Biochemist: The site on this 4-vinyl reductase from Chloroflexota mixes hydrophobic side chains with charged ones, mostly along helices. How does a nanobody cover the greasy parts without paying too much for taking water away from the charges?

The target sequence is MTSTPRDVAESGQLAYAFPNKMGRILLLAMEEVMGQNGLMAILNLANLRHLQGRYPPNNFDLDFLFDDVSRLFTALDEMYGPRGGRSLALRIGRACFRFGIKDFGPMLGVADLAFRVVPLEMKIRIGLEVSAEVFNRFSDHRVRLGEDEEYLLWVVDRCGVCWGRETAAPSCHATVGFLQEGLYWVSGGRNFEVEEVACIAAGDETCTVQIGRQPVD

The starting nanobody is QVQLQESGGGLVQPGGSLRLSCAASGFTLRDYTIYWVRQAPEKGLEWVSTITDGDGSTYYKDSVKGRFTVSRDNAKNTLYLQMNSLKPEDAAQYYCATVALFDDQFRSYRGQGTQVTVSS

A model of the two together, with the target as the first chain:
Amino acid sequence: MTSTPRDVAESGQLAYAFPNKMGRILLLAMEEVMGQNGLMAILNLANLRHLQGRYPPNNFDLDFLFDDVSRLFTALDEMYGPRGGRSLALRIGRACFRFGIKDFGPMLGVADLAFRVVPLEMKIRIGLEVSAEVFNRFSDHRVRLGEDEEYLLWVVDRCGVCWGRETAAPSCHATVGFLQEGLYWVSGGRNFEVEEVACIAAGDETCTVQIGRQPVD
Amino acid sequence: QVQLQESGGGLVQPGGSLRLSCAASGFTLRDYTIYWVRQAPEKGLEWVSTITDGDGSTYYKDSVKGRFTVSRDNAKNTLYLQMNSLKPEDAAQYYCATVALFDDQFRSYRGQGTQVTVSS
């Protein structure tokens, strides 16, 4: 899927976005993790009060800005501190996968018998490919897969999670949580090492997450 | 419409060779990881080999390693499985399969299969 960035220089606005469907998933995930009162407080702090009780519509229009997403995660860190914010963002990321599977992949292939016999590492590769294609096809988020001798790599070239942030260390904890849950789901209940080792908000060229090739359990 | 069609099966003697084809329509093969599976009568499905998207790295079940080679012709949107040194235990219905995007949903696809028979 080829994306065409919205013109920033002419409009004076940064136009990169997720589809409303993904913004809706994020808010549902935050509500699950924090409760309704917790979400309302975060929306207030993030200056997104218009979303209180009015989640984005369930459609593919590119209206949920990268800036909105990153302000939500910034608000978590502001309200709960960096460790509390990280813990919540990890859980929110895992919940995003669970809600996302309902909207994007009722037939992600794990029910098919041919997929069930595929070796575990290949199931993981296929799951990562599908996840990357969802973001690339339906959003301005840009993901490519890589690997080295020890790890599979989830590499983000344009990241909506940390968009516009400056942090001392990798900050895309929701991405880590999303991948943790996705790997757990596609493997039929196995856990994997998942660690963000580079982050655009921390000054790197990409956000890069390392994924262990073997389960840790 | 997304479709996979296997062909090239047949009867062969032990030690012989066959080349299976998997023609894809409705999507671009190189954008997806494609795998071969097989099923012998009264046995479960068994993974055989995989070719990954992009660079086309290949992986094989241990019992076929060195005898089978998977390859891809991107211009023809077709996958091949070259099977050499065939054994009676390789006799099976062979399928190619993938997960691909159709109508904004990812689905598993496989063809109807092609029969490989190895007579002793």

Structural biologist: We can compare mutants, each with the baseline, meaning the best design so far. All the structures and outcomes are computed from models of the interface, not measured. Numbering is sequential along each chain and follows no antibody scheme.

Biochemist: What does S108K do in the binder's CDR3? The serine rests against the target's D112.

Structural biologist: It ranks far worse, and no reliable binding arrangement emerges. Lysine beside aspartate sounds attractive, but the long side chain may not fit there.

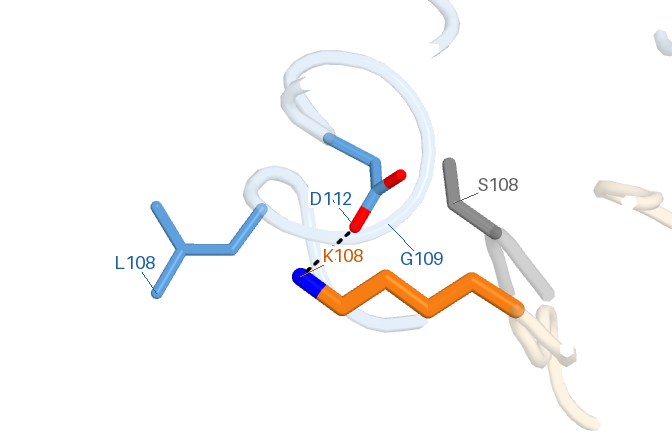
S108K near target L108, G109 and D112, with the old side chain gray, the new one orange and target residues blue. Only one of the repeated predictions is pictured each time, with dashes for its possible hydrogen bonds; the description keeps to bonds found in a majority of the models.

Biochemist: And L101D, in the same loop, where leucine lies against the target's R137?

Structural biologist: Computed binding goes down sharply, and the nanobody cannot be placed with confidence. Arginine has a hydrocarbon stem as well as a charged tip, and leucine probably covers nonpolar surface that aspartate suits poorly.

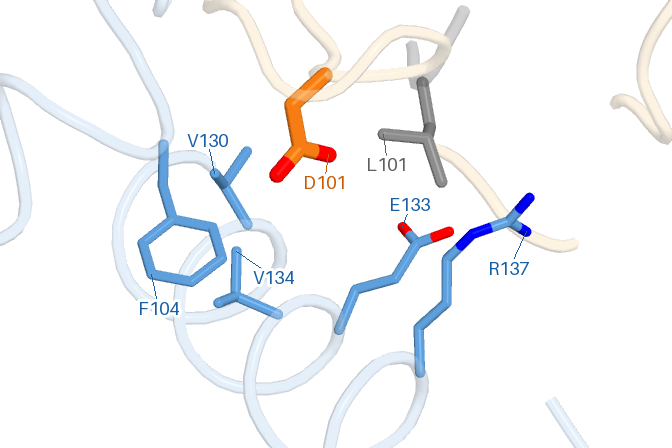
L101D laid onto the earlier design's pose, with target F104, V130, E133, V134 and R137.

Biochemist: F106 in CDR3 contacts the target's L108, V130, E133 and V134. How does F106I fare?

Structural biologist: It comes out far ahead in the prediction and becomes the baseline. Isoleucine sits against target F104, L108 and V130, and its backbone hydrogen-bonds to that of F104. Binder V99 also reaches target L108, binder L101 reaches target V134, and binder Q105 hydrogen-bonds to the backbone of target D103. The smaller hydrophobic side chain seems to let the whole loop settle.

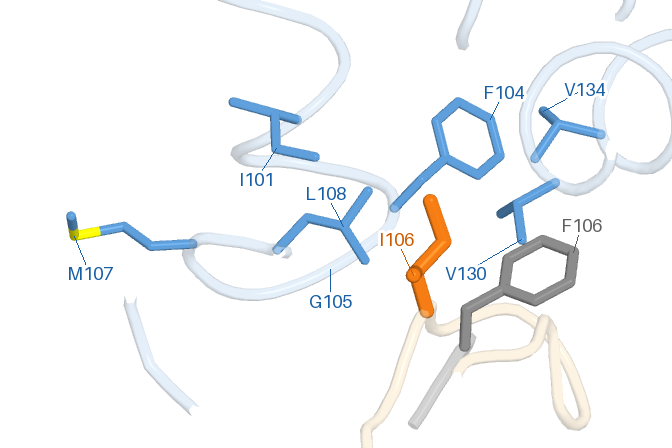
F106I among target residues including F104, L108, V130 and V134.

Biochemist: What about F102R+S108N, both in CDR3? The phenylalanine only grazes target R137, and the serine meets target D112.

Structural biologist: The pair ranks about the same, so neither change is kept. The arginine finds no lasting partner. Asparagine stays against target D112 and hydrogen-bonds to the backbone of target L108, while binder R110 gains a salt bridge to D112. These polar bonds may only repay the cost of displacing water.

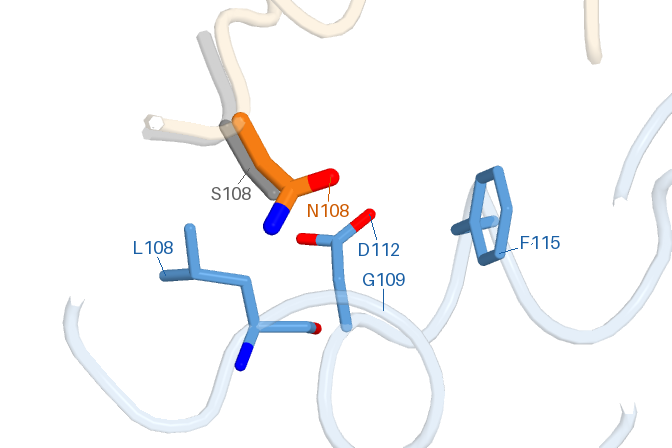
S108N with target L108, G109, D112 and F115.

Biochemist: Suppose that serine beside target D112 becomes aromatic, with S108Y.

Structural biologist: That is a much poorer predicted binder, with no trustworthy placement on the target. The ring is plausibly too bulky for the space.

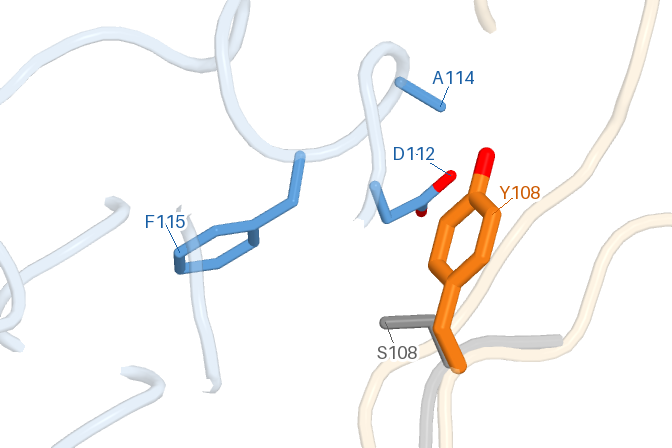
S108Y laid onto the earlier design's pose, with target D112, A114 and F115.

Biochemist: And S108V, at the same contact with target D112?

Structural biologist: It falls far behind in the prediction, again without a dependable pose. Valine is small, so bulk cannot be the whole story. Since asparagine is tolerated, at least alongside F102R, I infer that this position prefers a compact, polar side chain.

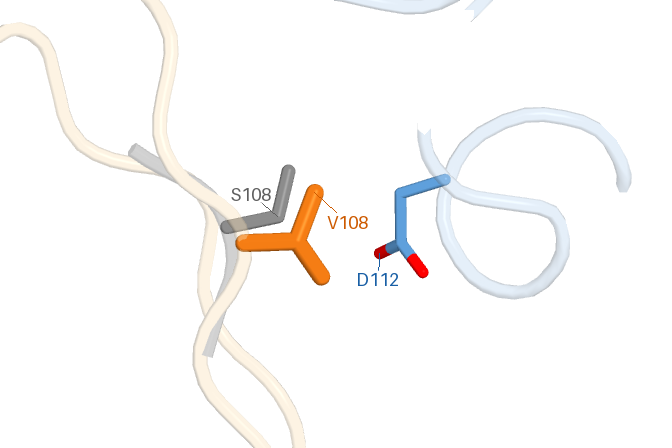
S108V laid onto the earlier design's pose, beside target D112.

Biochemist: Binder L101 now touches target E133, V134, R137 and F138, with a backbone hydrogen bond to R137, which binder F102 brushes. What happens with L101F+F102R?

Structural biologist: Computed binding goes down. The new ring keeps the backbone bond and meets target F104, V134 and F138, but no longer lies against E133 or R137. Binder R102 hardly reaches the target, and binder Q105 loses its hydrogen bond to target D103. The ring may fit less well than leucine, though neither change is made alone.

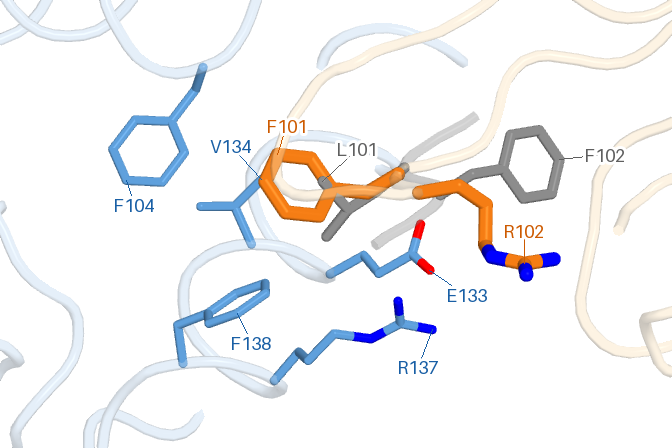
L101F+F102R with target F104, E133, V134, R137 and F138.

Biochemist: In CDR2, D53 sits against the target's E129, another acid. What does D53P do?

Structural biologist: It ranks better and joins F106I in the baseline. Proline still touches target E129 but carries no charge, so relief of repulsion is the likely reason.

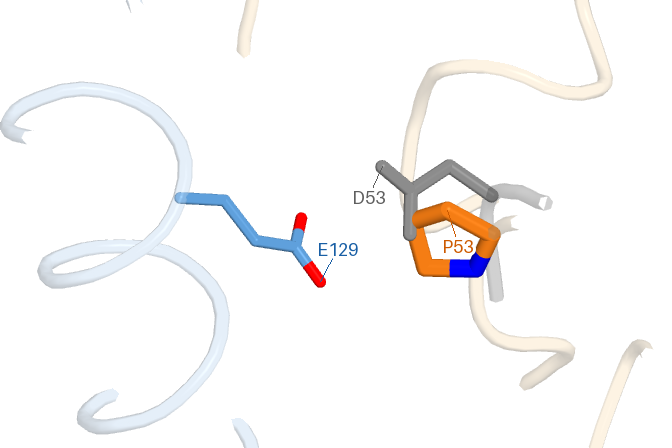
D53P beside target E129.

Biochemist: Then take P53H+A100G. The proline contacts target E129, while the CDR3 alanine has no consistent partner.

Structural biologist: This is a better predicted binder, and both changes are carried forward. Histidine rests on target E129, and glycine just brushes target V130. Binder V37 gains contact with target A114, although binder Y32 loses its packing and hydrogen bond with target E133, and binder V99 leaves target I126. The contacts don't readily explain the gain, and I can't assign it to either change.

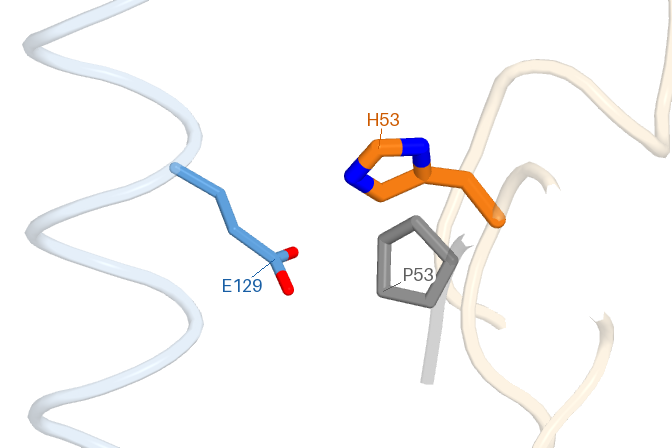
P53H beside target E129.

Biochemist: What if H53G removes the ring that lies against target E129?

Structural biologist: Computed binding is essentially level, and histidine stays. Glycine scarcely touches E129, while binder L101 gains a backbone hydrogen bond to target R137 and binder D104 meets target F138. Either the ring contributes little, or those contacts make up for it.

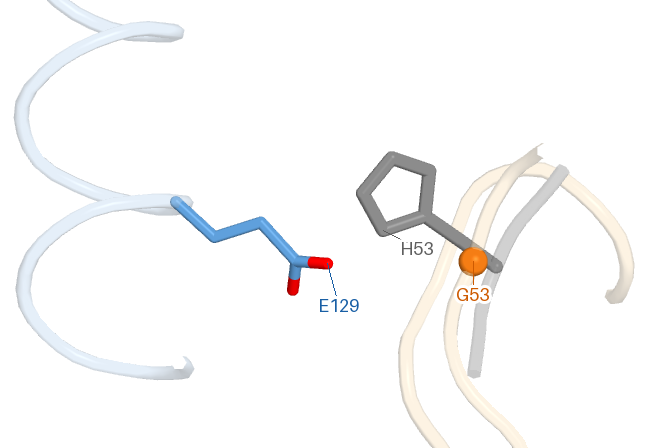
H53G beside target E129.

Biochemist: Y35 in CDR1 lies against the target's A114, F115 and V118. How does Y35R rank?

Structural biologist: Far worse, and the prediction settles on no convincing complex. Those three target residues are nonpolar, so arginine would probably bury a charge with nothing to balance it.

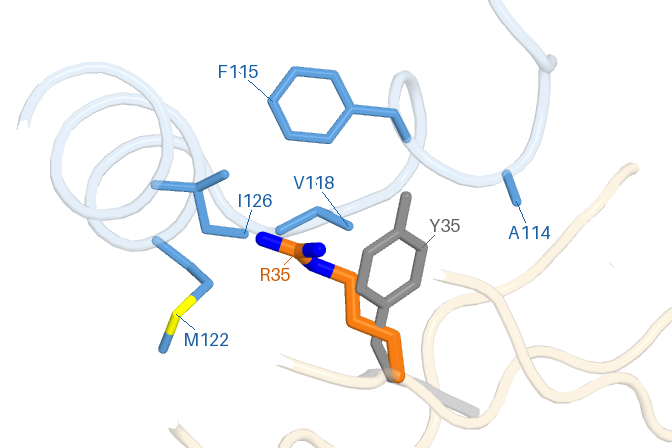
Y35R laid onto the earlier design's pose, with target A114, F115, V118, M122 and I126.

Biochemist: And Y59F in CDR2, where tyrosine contacts target M122?

Structural biologist: It comes out roughly even in the prediction, so the baseline keeps tyrosine. Phenylalanine holds the M122 contact, and binder D104 picks up target F138. The ring appears to do the work here, with little help from the hydroxyl.

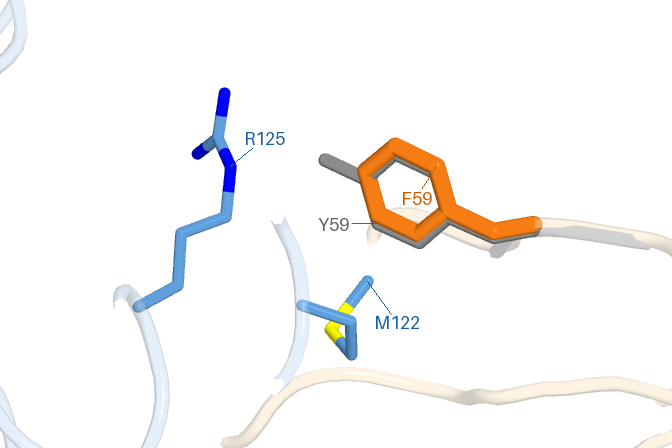
Y59F with target M122 and R125.

Biochemist: Back at the histidine touching target E129, what does H53Y give?

Structural biologist: It ranks about the same and is not adopted. Tyrosine also rests on E129. With glycine, histidine and tyrosine performing alike, size seems to matter little here, and avoiding a negative charge probably matters more.

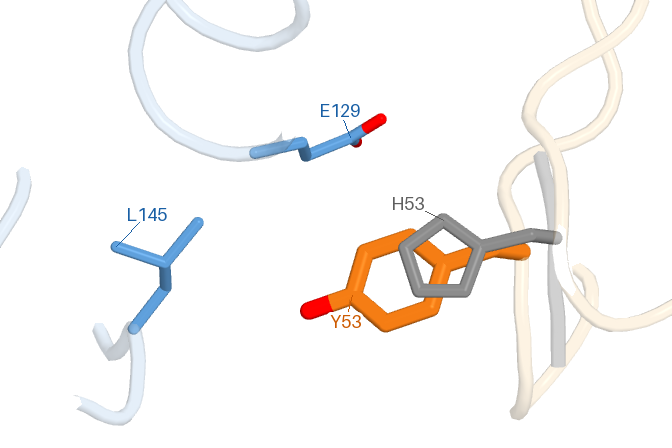
H53Y with target E129 and L145.

Biochemist: Binder I106 contacts target F104, L108, V130 and V134, and shares a backbone hydrogen bond with F104. What about I106W?

Structural biologist: Computed binding drops steeply. Tryptophan keeps the backbone bond and target V130, but trades the other packing partners for target I101 and W185. Binder L101 loses target F138, and gains elsewhere, such as a hydrogen bond from binder H53 to target E129, do not compensate. As with phenylalanine, a large ring probably keeps the loop from seating well.

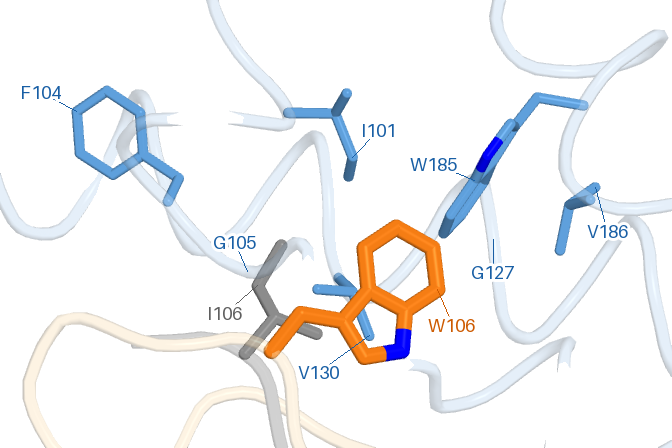
I106W among target residues including I101, F104, V130 and W185.

Biochemist: Its CDR3 neighbor Q105 leans on the target's P106. How does Q105G do?

Structural biologist: It is a poorer predicted binder. Glycine only skims target F104. Binder D103 loses its backbone hydrogen bond to target R137, and binder D104 leaves target F60, although other contacts appear, including binder R107 with target M107. Glutamine may both supply a contact and help hold the loop's shape.

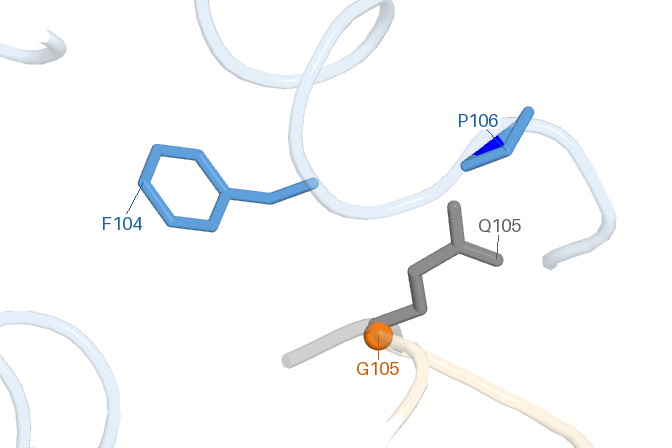
Q105G with target F104 and P106.

Biochemist: What does L101G do, given that the leucine spans target E133, V134, R137 and F138?

Structural biologist: It ranks far worse. Glycine makes only a glancing contact with target L108, and the nanobody shifts. Some new hydrogen bonds form to the target's backbone, but binder L45, D103 and D104 lose their contacts with target L113, R137 and F60, respectively. Leucine likely anchors the loop in a way that glycine, aspartate and perhaps phenylalanine cannot match.

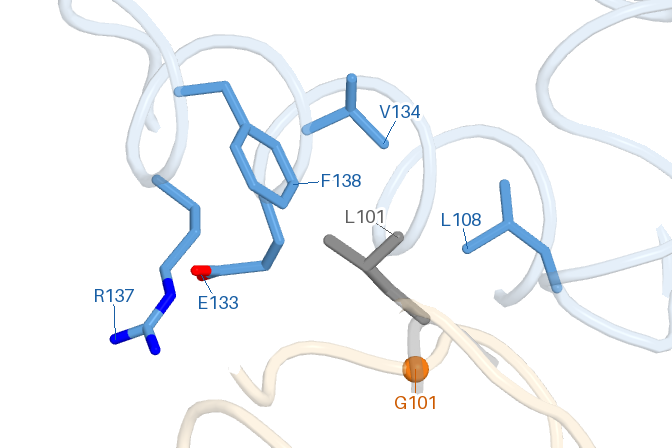
L101G with target L108, E133, V134, R137 and F138.

Biochemist: Which design comes out best overall?

Structural biologist: The one carrying D53H+A100G+F106I relative to the start. It ranks far better than the starting nanobody, and its interface is predicted with confidence.

Its sequence is QVQLQESGGGLVQPGGSLRLSCAASGFTLRDYTIYWVRQAPEKGLEWVSTITHGDGSTYYKDSVKGRFTVSRDNAKNTLYLQMNSLKPEDAAQYYCATVGLFDDQIRSYRGQGTQVTVSS

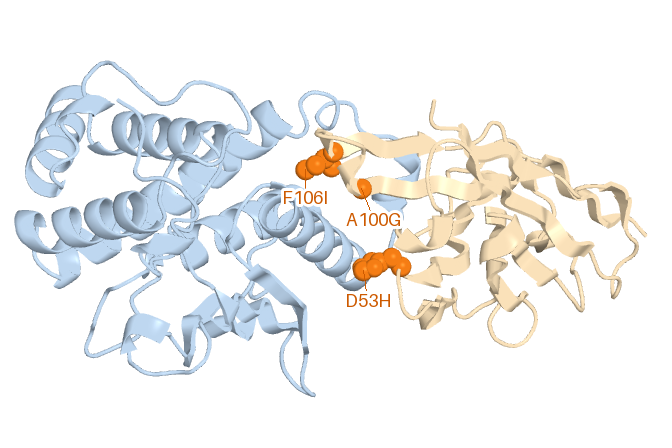
The whole final complex, with the target pale blue, the binder pale orange and the side chains that differ from the start as orange spheres.

Biochemist: So what does this target want from a binder?

Structural biologist: The predictions favor medium-sized aliphatic side chains in CDR3: L101 against target E133, V134, R137 and F138, and I106 against target F104, L108, V130 and V134. They also favor keeping binder Q105, a compact polar residue at binder position 108, and binder Y35 on the nonpolar patch around target F115. Framework V37, L45 and W47 extend that hydrophobic contact, though no mutant tests them. Binder position 59 accepts tyrosine or phenylalanine, position 53 accepts varied uncharged residues, and G100 is supported only as part of a pair of changes.

On the binder, the predictions disfavor aspartate at 53 or 101, arginine at 35, large rings at 106, glycine at 101 or 105, and lysine, tyrosine or valine at 108. A nearby opposite charge on the target is not reason enough to add a charged side chain, because shape and nonpolar fit appear to count for more here.